# Antibody substitutions against an Alba-like domain

The surface covered by this antibody Fv was a set of β-strands and neighbouring loops on the DNA/RNA-binding protein Alba-like domain-containing protein from Harpellales. The strands mixed glutamates and other polar side chains with hydrophobic patches, while a proline-rich stretch near the N-terminus offered rings to pack against.

Target sequence: MGKLKPPIYKPAINEIYVTKNKTKSRSYIRRTKKLLLEKKFPCVIINGLGSAVQNAKSVADAVKKELHDQVSLEQEDSIVKVYEEVLSNNKDQIPKISQTEKPSISIQIRLLSNVRNKI

Starting design: VH: EVQLVESGGGVVQPGGSLRLSCAASGFSSNFHNMHWVRQAPGKGLEWVSVIQRGLPETYYADSVKGRFSISRDDSKNSLYLQMNSLRTEDTALYYCAKFGTGFIPSGWQAVPTNEVWGQGTTVTVSS VL: QSVLTQPPSASGTPGQRVTISCSGSSSIIRTNGINWYQQLPGTAPKLLIYSNNKRPSGVPDRFSGSKSGTSASLAISGLQSEDEADYYCAAEISNGRAVFGGGTKLTVL

Folding the sequences together gives this model.
Amino acid sequence: MGKLKPPIYKPAINEIYVTKNKTKSRSYIRRTKKLLLEKKFPCVIINGLGSAVQNAKSVADAVKKELHDQVSLEQEDSIVKVYEEVLSNNKDQIPKISQTEKPSISIQIRLLSNVRNKI
Amino acid sequence: EVQLVESGGGVVQPGGSLRLSCAASGFSSNFHNMHWVRQAPGKGLEWVSVIQRGLPETYYADSVKGRFSISRDDSKNSLYLQMNSLRTEDTALYYCAKFGTGFIPSGWQAVPTNEVWGQGTTVTVSS
Amino acid sequence: QSVLTQPPSASGTPGQRVTISCSGSSSIIRTNGINWYQQLPGTAPKLLIYSNNKRPSGVPDRFSGSKSGTSASLAISGLQSEDEADYYCAAEISNGRAVFGGGTKLTVL
């Protein structure tokens, strides 16, 4: 089953879109900490879609734990419609478009002011 | 109920200033790019400014750059447009908006989110 | 002047198919997703089409979009009197910025 082509608009550098694959969670955590502590972004946004929603929460919680609760977390939940082209095994058939609704989460992670002062 | 409500419009002379406000309810505005879009009487839509979600970064149309300043107060869930050095060509209905397209990692596709526009607030710049 | 160019007007009779064009530079049309907005008299704009050809929930399937080369098109089939409105093409470009076409006033005869 094929996916629609990537959108033209790319996410901002402080936005991280996690997948359901938990073996990549360590990389997301490290990137979040680098953006907050080294790159000095005021906010990093962790996003998850569908089955990745729980992993997005786990990544944000792990960042908070590893930073000794010195970050605040805010989240927003939503429902998004995702379009998929359904490709046939028969090469002569025209692909069909299907729509599904999936849960989405965005989690904003910010350093608390006392941590920012110590760095 | 998802809603945006603009206020602060009025009548000013050229060279004057106004500050527009936009109150958001039913969603957290700091999670979205927030925009000002204006429409002069009998004319089309003109994008004016954006403030990026989660960042202090702002961008402006060339026609207002250096005169207008967009800002956001997360504690009040509100968006502002400070308009200075107003000109007669700034006369318009000003909308606050959250656009209905987003970006997600599943195939890197743009998908609809809840698009929200306010009713607009009128700014008239005349002698 | 708008970076995206639309005809200033279009018309049709009920039941007909009408198309509205949107043209611009290759760097705008080719590289960005094109959205379409409907603005009924006295109301705020409403998103009809995003990412060239996709409909948000609640938009009838008689509205469709396409893009070819340096031009995008909105098609309205089965034209109805309530479709009388202004229509804008738009693109979201770098850094969250946006551009709108000049608009097309659609009259249903």

All structures here were predictions, and every statement about binding rested on their computed interface scores, not on measurement. HC and LC mark residues of the antibody's heavy and light chains, and residues without either label belong to the target. Numbering runs sequentially along each chain. Each variant was made from the best design so far, the working design, and compared with it.

## 1. HC positions 28, 54 and 103

The HC substitutions were S to R at position 28, G to Y at 54 and F to E at 103. HC S28 had made a backbone hydrogen bond to E76, and HC G54 had skimmed the surface around I45. HC F103 had packed against P7, Y9 and P11, with a backbone hydrogen bond to Y17.

The modelled interaction stayed about the same, and the starting design was kept. HC R28 added a salt bridge to E74 and HC Y54 lay against E15, I45 and Q108, but HC E103 retained only Y9. Gains and losses may have cancelled.

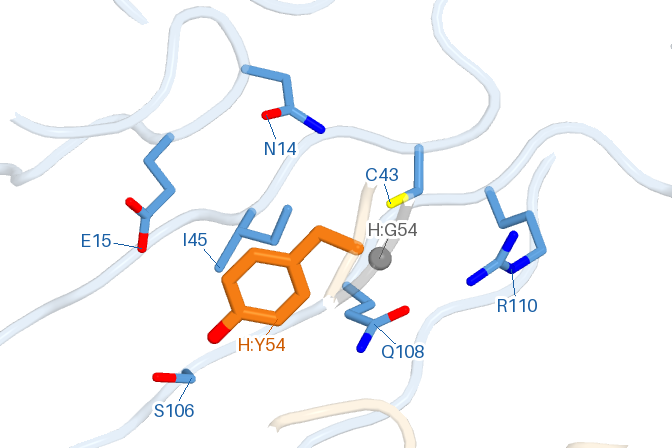
G to Y at HC position 54 near E15, I45 and Q108, with the old residue gray, the new one orange and target residues blue. The close-ups each come from a single predicted structure, whose polar contacts are dashed; only those that persist from model to model count as bonds in the text.

## 2. HC positions 31 and 103

This variant changed F to L at HC position 31 and F to H at HC position 103. HC F31, in CDR-H1, had rested on the strand residues E74, Q75, E76, S106 and Q108, and HC F103, in CDR-H3, on the N-terminal stretch.

The modelled interaction got weaker, and the variant was dropped. It could not be placed reliably on the target, so no contacts showed which substitution was responsible.

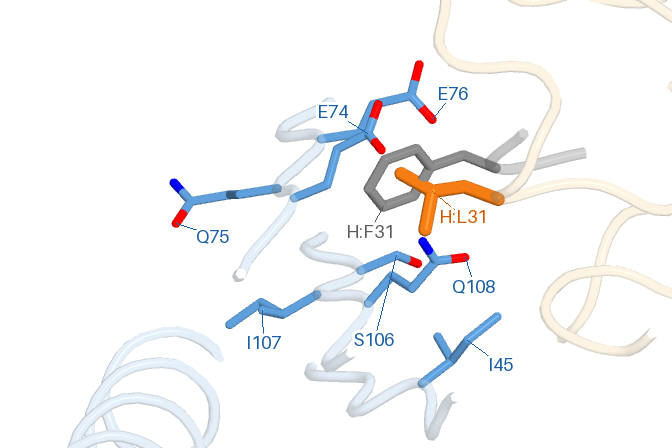
F to L at HC position 31, with E74, Q75, E76 and Q108.

## 3. HC positions 30 and 103

N to T at HC position 30 accompanied F to Y at HC position 103. HC N30 had hydrogen-bonded to E74 and Q108, while HC F103 had covered P7, Y9 and P11.

Little changed in the modelled interaction, and neither substitution was kept. HC T30 bonded to Q108 and R110, and HC Y103 packed against Y9 and Y17. Preserving a small polar group and an aromatic ring probably allowed comparable contacts.

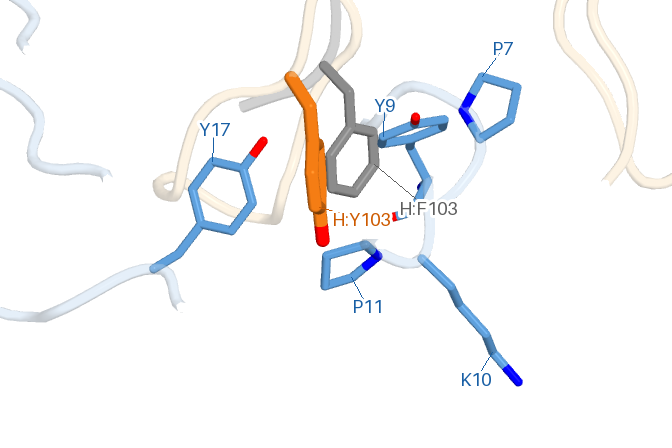
F to Y at HC position 103, with P7, Y9, P11 and Y17.

## 4. HC positions 31, 54 and 106

The HC received F to R at position 31, G to M at 54 and S to D at 106. HC F31 had covered the patch around E76, whereas HC G54 had only brushed the I45 region and HC S106 had grazed K3.

The modelled interaction became much weaker, and the variant was discarded. No dependable binding geometry emerged. Exchanging a well-packed ring for a flexible, charged chain was a plausible cause, though not an isolated one.

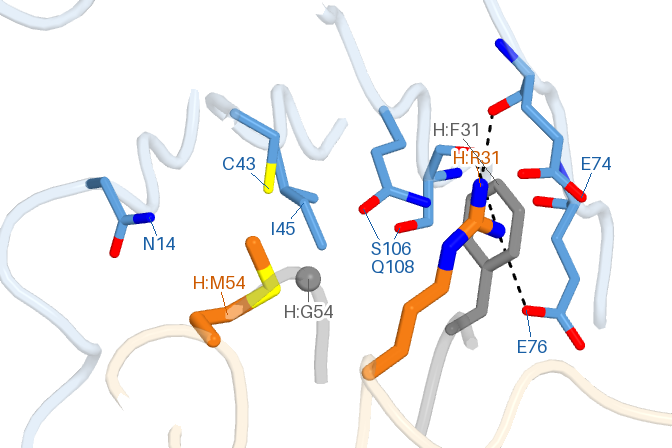
F to R at HC position 31 and G to M at HC position 54, with I45, E74, E76 and Q108.

## 5. HC position 27 and LC position 55

F to L at HC position 27 was paired with R to P at LC position 55. The old residues had lightly touched E76 and Y83, respectively.

The modelled interaction held steady, as did the working design. Both new residues remained marginal, which probably explained the tolerance. Elsewhere, K81 gained a hydrogen bond from LC S57 and lost its packing with HC V111.

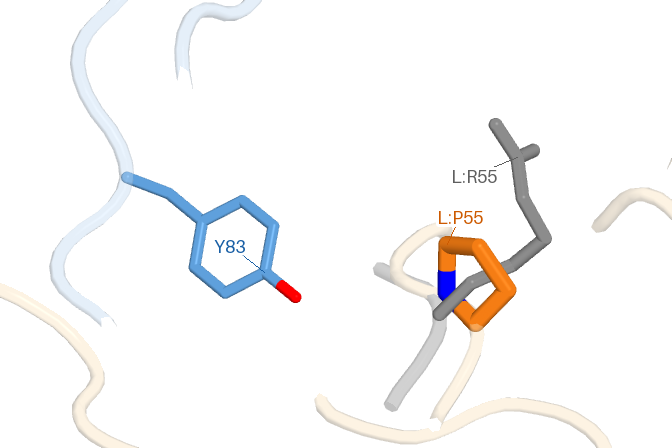
R to P at LC position 55, beside Y83.

## 6. HC position 55 and LC position 50

The substitutions were L to F at HC position 55 and Y to V at LC position 50. HC L55, in CDR-H2, had contacted the loop residues N14, F41 and P42. The framework residue LC Y50 had just reached Y83.

The modelled interaction got stronger, and this variant became the working design. HC F55 packed against F41 and P42, while LC V50 had no consistent target contact. An aromatic ring may have suited that phenylalanine and proline surface better, but an indirect LC contribution could not be excluded.

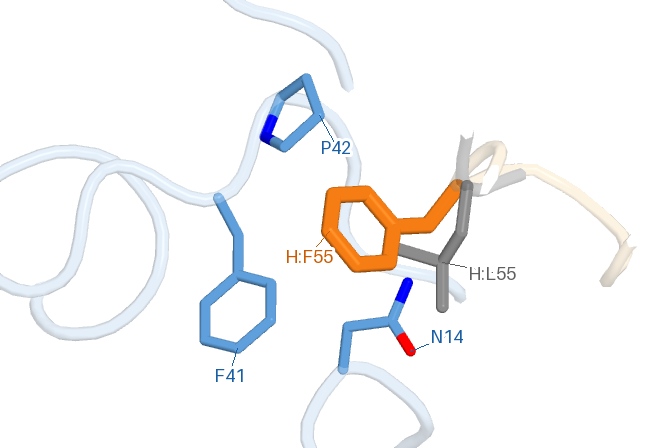
L to F at HC position 55, with N14, F41 and P42.

## 7. HC position 105 and LC position 54

This variant combined P to A at HC position 105 with K to V at LC position 54. HC P105 had leaned on Y17, and LC K54 on Y83.

There was no clear change in the modelled interaction, so the pair was not adopted. HC A105 merely grazed P6, while LC V54 still met Y83. That contact apparently did not require lysine's charge.

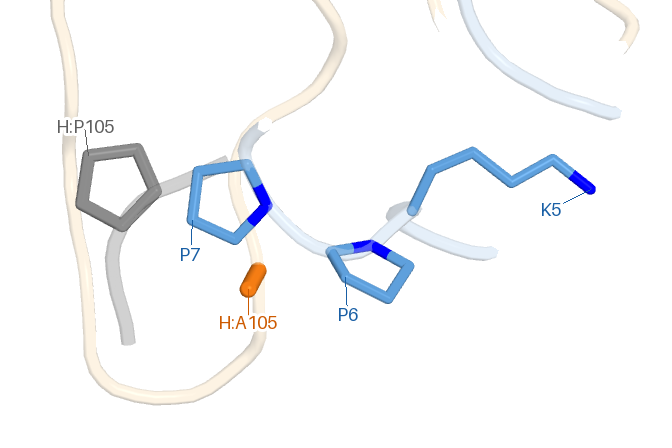
P to A at HC position 105 near K5, P6 and P7, with the old binder laid onto the new pose.

## 8. HC positions 31 and 54 and LC position 54

F to Y at HC position 31 came with G to Q at HC position 54 and K to I at LC position 54. HC F31 had occupied its strand patch, HC G54 had made a backbone hydrogen bond to R110, and LC K54 had contacted Y83.

A much weaker modelled interaction ruled the variant out. Its placement was uncertain. Tyrosine's added hydroxyl might have fitted the patch poorly, but the other substitutions could also have contributed.

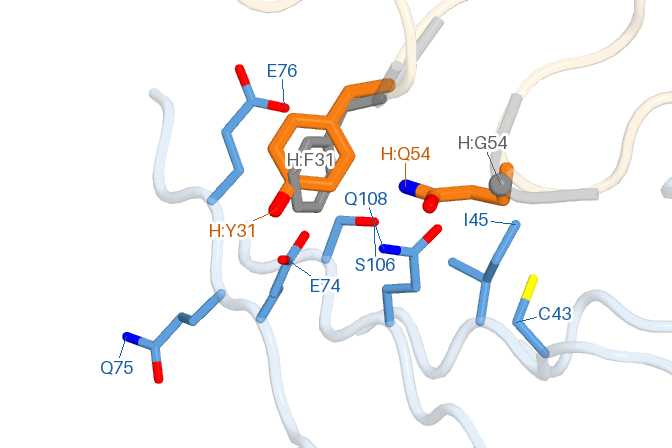
F to Y at HC position 31 and G to Q at HC position 54, with I45, E74, E76 and Q108.

## 9. HC positions 28 and 31

Both substitutions lay in CDR-H1: S to D at position 28 and F to E at 31. HC S28 had lightly touched E76, and HC F31 had spanned E74 to E76, S106 and Q108.

The modelled interaction weakened sharply, and the working design stood. No trustworthy arrangement was predicted, but repulsion between the new carboxylates and E74 and E76, together with loss of the ring, offered a likely explanation.

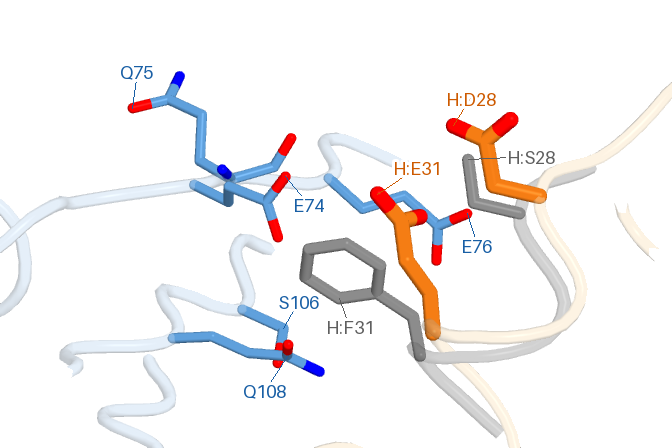
F to E at HC position 31 and S to D at HC position 28 near E74 and E76, with the variant laid onto the earlier design's pose.

## 10. HC positions 31 and 103

Here F to L at HC position 31 was joined by F to S at HC position 103. HC F31 had lain across E74, Q75, E76, S106 and Q108, and HC F103 against Y9.

The modelled interaction was weaker, and neither substitution was retained. HC L31 contacted I45, E76 and Q108 but no longer packed against E74, Q75 or S106. HC S103 scarcely reached Y9 and Y17, and backbone hydrogen bonds to Q108 and R110 disappeared elsewhere. The smaller side chains probably covered the surface less well.

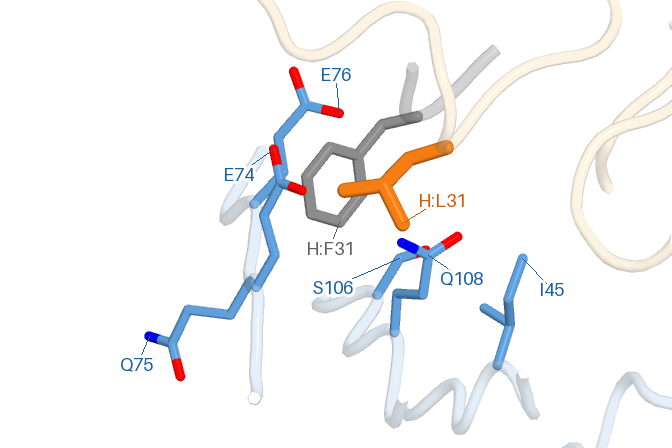
F to L at HC position 31, with I45, E74, E76, S106 and Q108.

## 11. HC positions 52, 103 and 104

The HC substitutions were Q to R at position 52, F to Y at 103 and I to Y at 104. In the working design, HC F103 had touched Y9, while HC Q52 and HC I104 had lacked steady partners.

This combination strengthened the modelled interaction and was carried forward. HC R52 packed against A12 and formed a salt bridge with E15. HC Y103 met P7 and Y9, HC Y104 met Y17 and L49, and HC R53 gained a hydrogen bond to S106. Engaging idle positions with complementary charge and a broad ring probably helped, although the contributions were not separated.

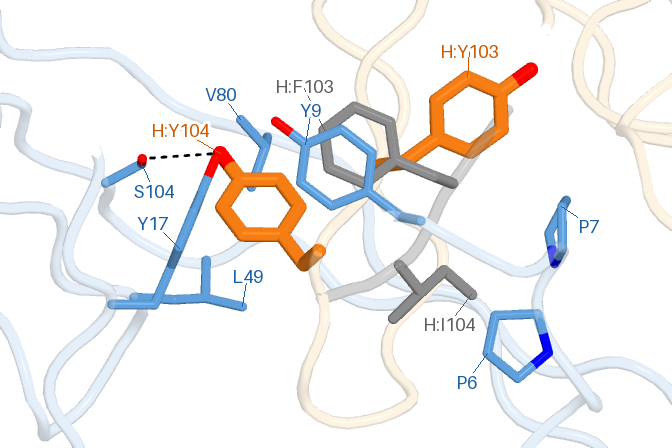
F to Y at HC position 103 and I to Y at HC position 104, with P7, Y9, Y17 and L49.

## 12. HC positions 28 and 54

S to N at HC position 28 accompanied G to L at HC position 54. HC S28 had brushed E74 and E76, and HC G54 had skimmed N14, C43, I45, Q108 and R110.

The modelled interaction got weaker, so the variant was set aside. HC N28 made a backbone hydrogen bond to E76, and HC L54 packed against N14, E15 and I45. However, HC R53 lost its bond to S106 and the framework residue HC D74 lost its salt bridge to R110. Those polar losses may have outweighed the added packing.

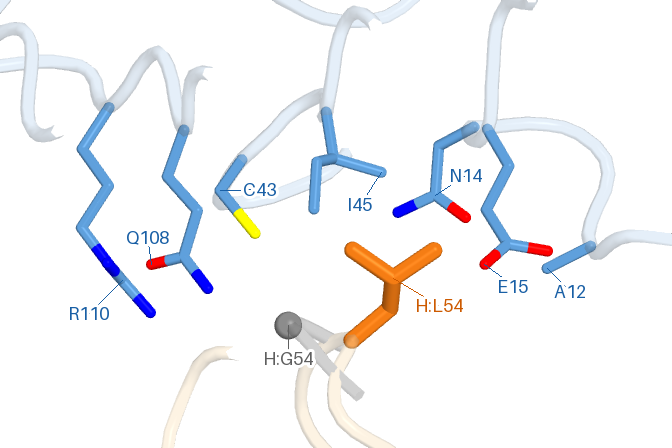
G to L at HC position 54, with N14, E15, I45 and R110.

## 13. HC positions 31, 53 and 103

The HC received F to I at position 31, R to I at 53 and Y to L at 103. HC F31 had covered its strand patch, and HC Y103 had covered P7 and Y9. HC R53 had paired with E15, packed against I45 and hydrogen-bonded to Y17, N47 and S106.

The result was a far weaker modelled interaction, and the variant was rejected. Its position on the target was unresolved. Isoleucine could not have reproduced arginine's polar network, though removing the rings may also have mattered.

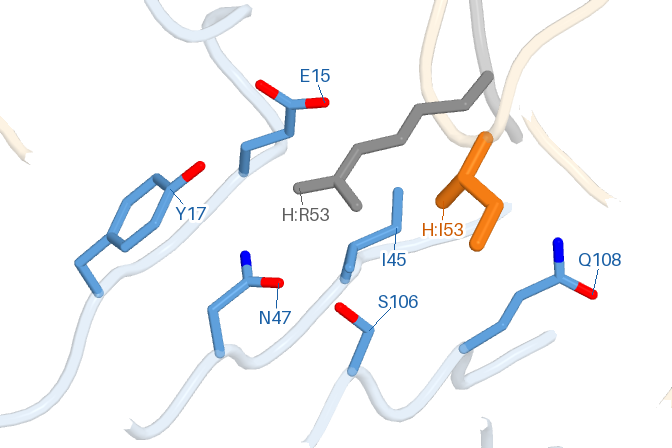
R to I at HC position 53, with E15, Y17, I45, N47 and S106.

## 14. HC positions 52 and 113

This variant changed R to K at HC position 52 and T to F at HC position 113. HC R52 had engaged A12 and E15, while HC T113 had made no lasting contact.

The modelled interaction was essentially unchanged, and the working design remained. The antibody shifted, with HC K52 lacking the E15 salt bridge and HC F113 settling against K81 and Y83. New packing may have offset lost polar contacts.

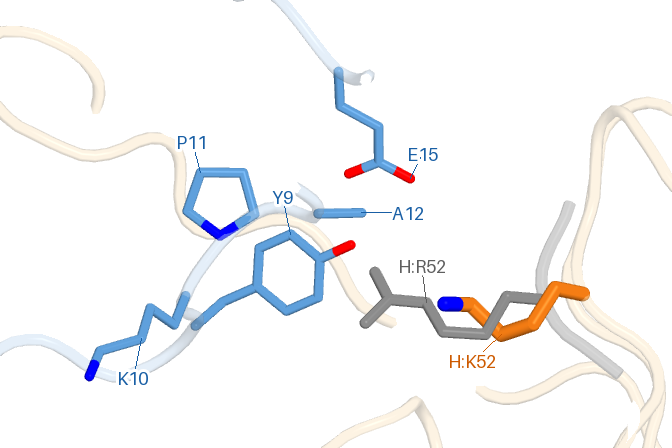
R to K at HC position 52, with Y9, A12 and E15.

## 15. HC positions 56 and 107

P to S at HC position 56 was combined with G to I at HC position 107. HC P56 had grazed P42, and HC G107 had lacked a regular partner.

The modelled interaction grew stronger, and both substitutions entered the working design. HC S56 hydrogen-bonded to N14 and contacted F41, while HC I107 packed against L49 and V82. Other HC residues gained hydrogen bonds to Y9, N14 and the Y83 backbone. Matching a hydroxyl to an amide and an aliphatic chain to a hydrophobic patch could each have helped.

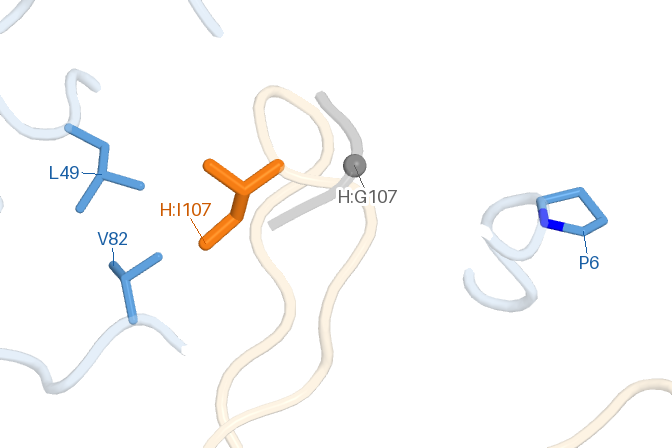
G to I at HC position 107, with P6, L49 and V82.

## 16. HC positions 105 and 110

In CDR-H3, P to V at position 105 came with A to R at 110. HC P105 had rested on Y17, and HC A110 had made no stable contact.

The modelled interaction became much weaker, and the variant was dropped. The antibody moved, bringing HC V105 onto L49 while HC R110 only brushed Y9. HC Y103 lost its packing with Y9, and HC Y104 with L49. The loop may have been displaced, although proline loss alone seemed an insufficient explanation, since alanine had been tolerated in variant 7.

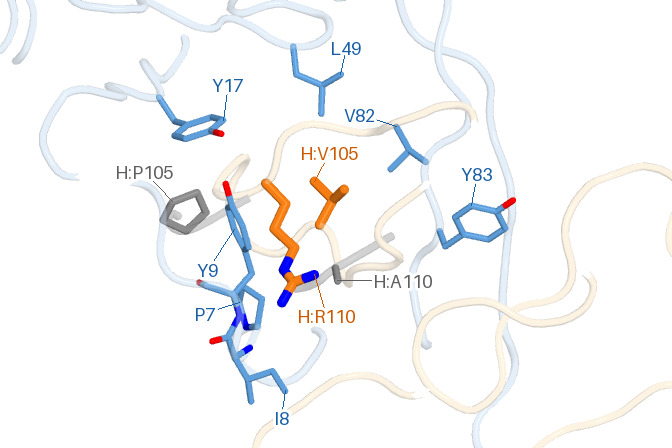
P to V at HC position 105 and A to R at HC position 110 near Y9, Y17 and L49, with the old binder laid onto the new pose.

## The resulting design

Variant 15 was the best overall, with a much stronger modelled interaction than the starting design and a confidently predicted interface. It carried the substitutions of variants 6, 11 and 15, giving HC R52, HC F55, HC S56, HC Y103, HC Y104, HC I107 and LC V50.

Final design: VH: EVQLVESGGGVVQPGGSLRLSCAASGFSSNFHNMHWVRQAPGKGLEWVSVIRRGFSETYYADSVKGRFSISRDDSKNSLYLQMNSLRTEDTALYYCAKFGTGYYPSIWQAVPTNEVWGQGTTVTVSS VL: QSVLTQPPSASGTPGQRVTISCSGSSSIIRTNGINWYQQLPGTAPKLLIVSNNKRPSGVPDRFSGSKSGTSASLAISGLQSEDEADYYCAAEISNGRAVFGGGTKLTVL

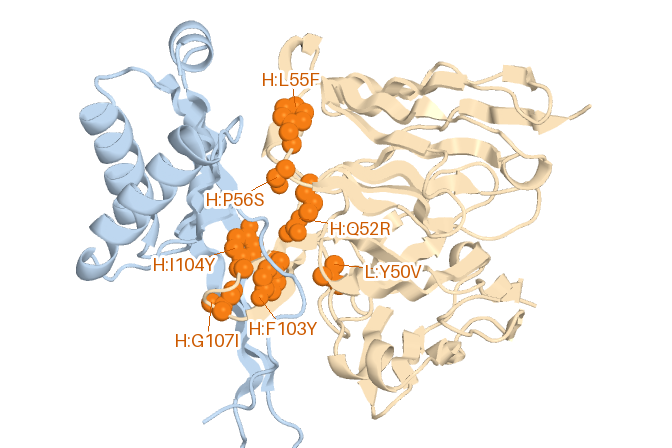
The whole final complex, with the target pale blue, the binder pale orange and side chains that differ from the start as orange spheres.

## What this target wanted from a binder

The predictions favored an interface carried mainly by the HC. In CDR-H1, they favored phenylalanine at HC position 31, flanked by polar residues bonding to E76 and Q108. In CDR-H2, they favored arginines at HC positions 52 and 53 facing E15, glycine at 54, an aromatic ring at 55 against P42 and a small hydrogen-bonding residue at 56 beside N14. In CDR-H3, the preferred combination had tyrosines at HC positions 103 and 104, the former on P7 and Y9 and the latter on L49 and V80, with an aliphatic side chain at 107 over L49 and V82.

The predictions argued most consistently against replacing HC F31: every such variant had a weaker modelled interaction, although each carried other substitutions. They also disfavored combinations that put acids beside E74 and E76, removed the HC R53 network or dislodged the CDR-H3 tyrosines. Larger residues at HC position 54 appeared only in neutral or weaker variants. Added contacts were favored chiefly where they left the existing polar network intact.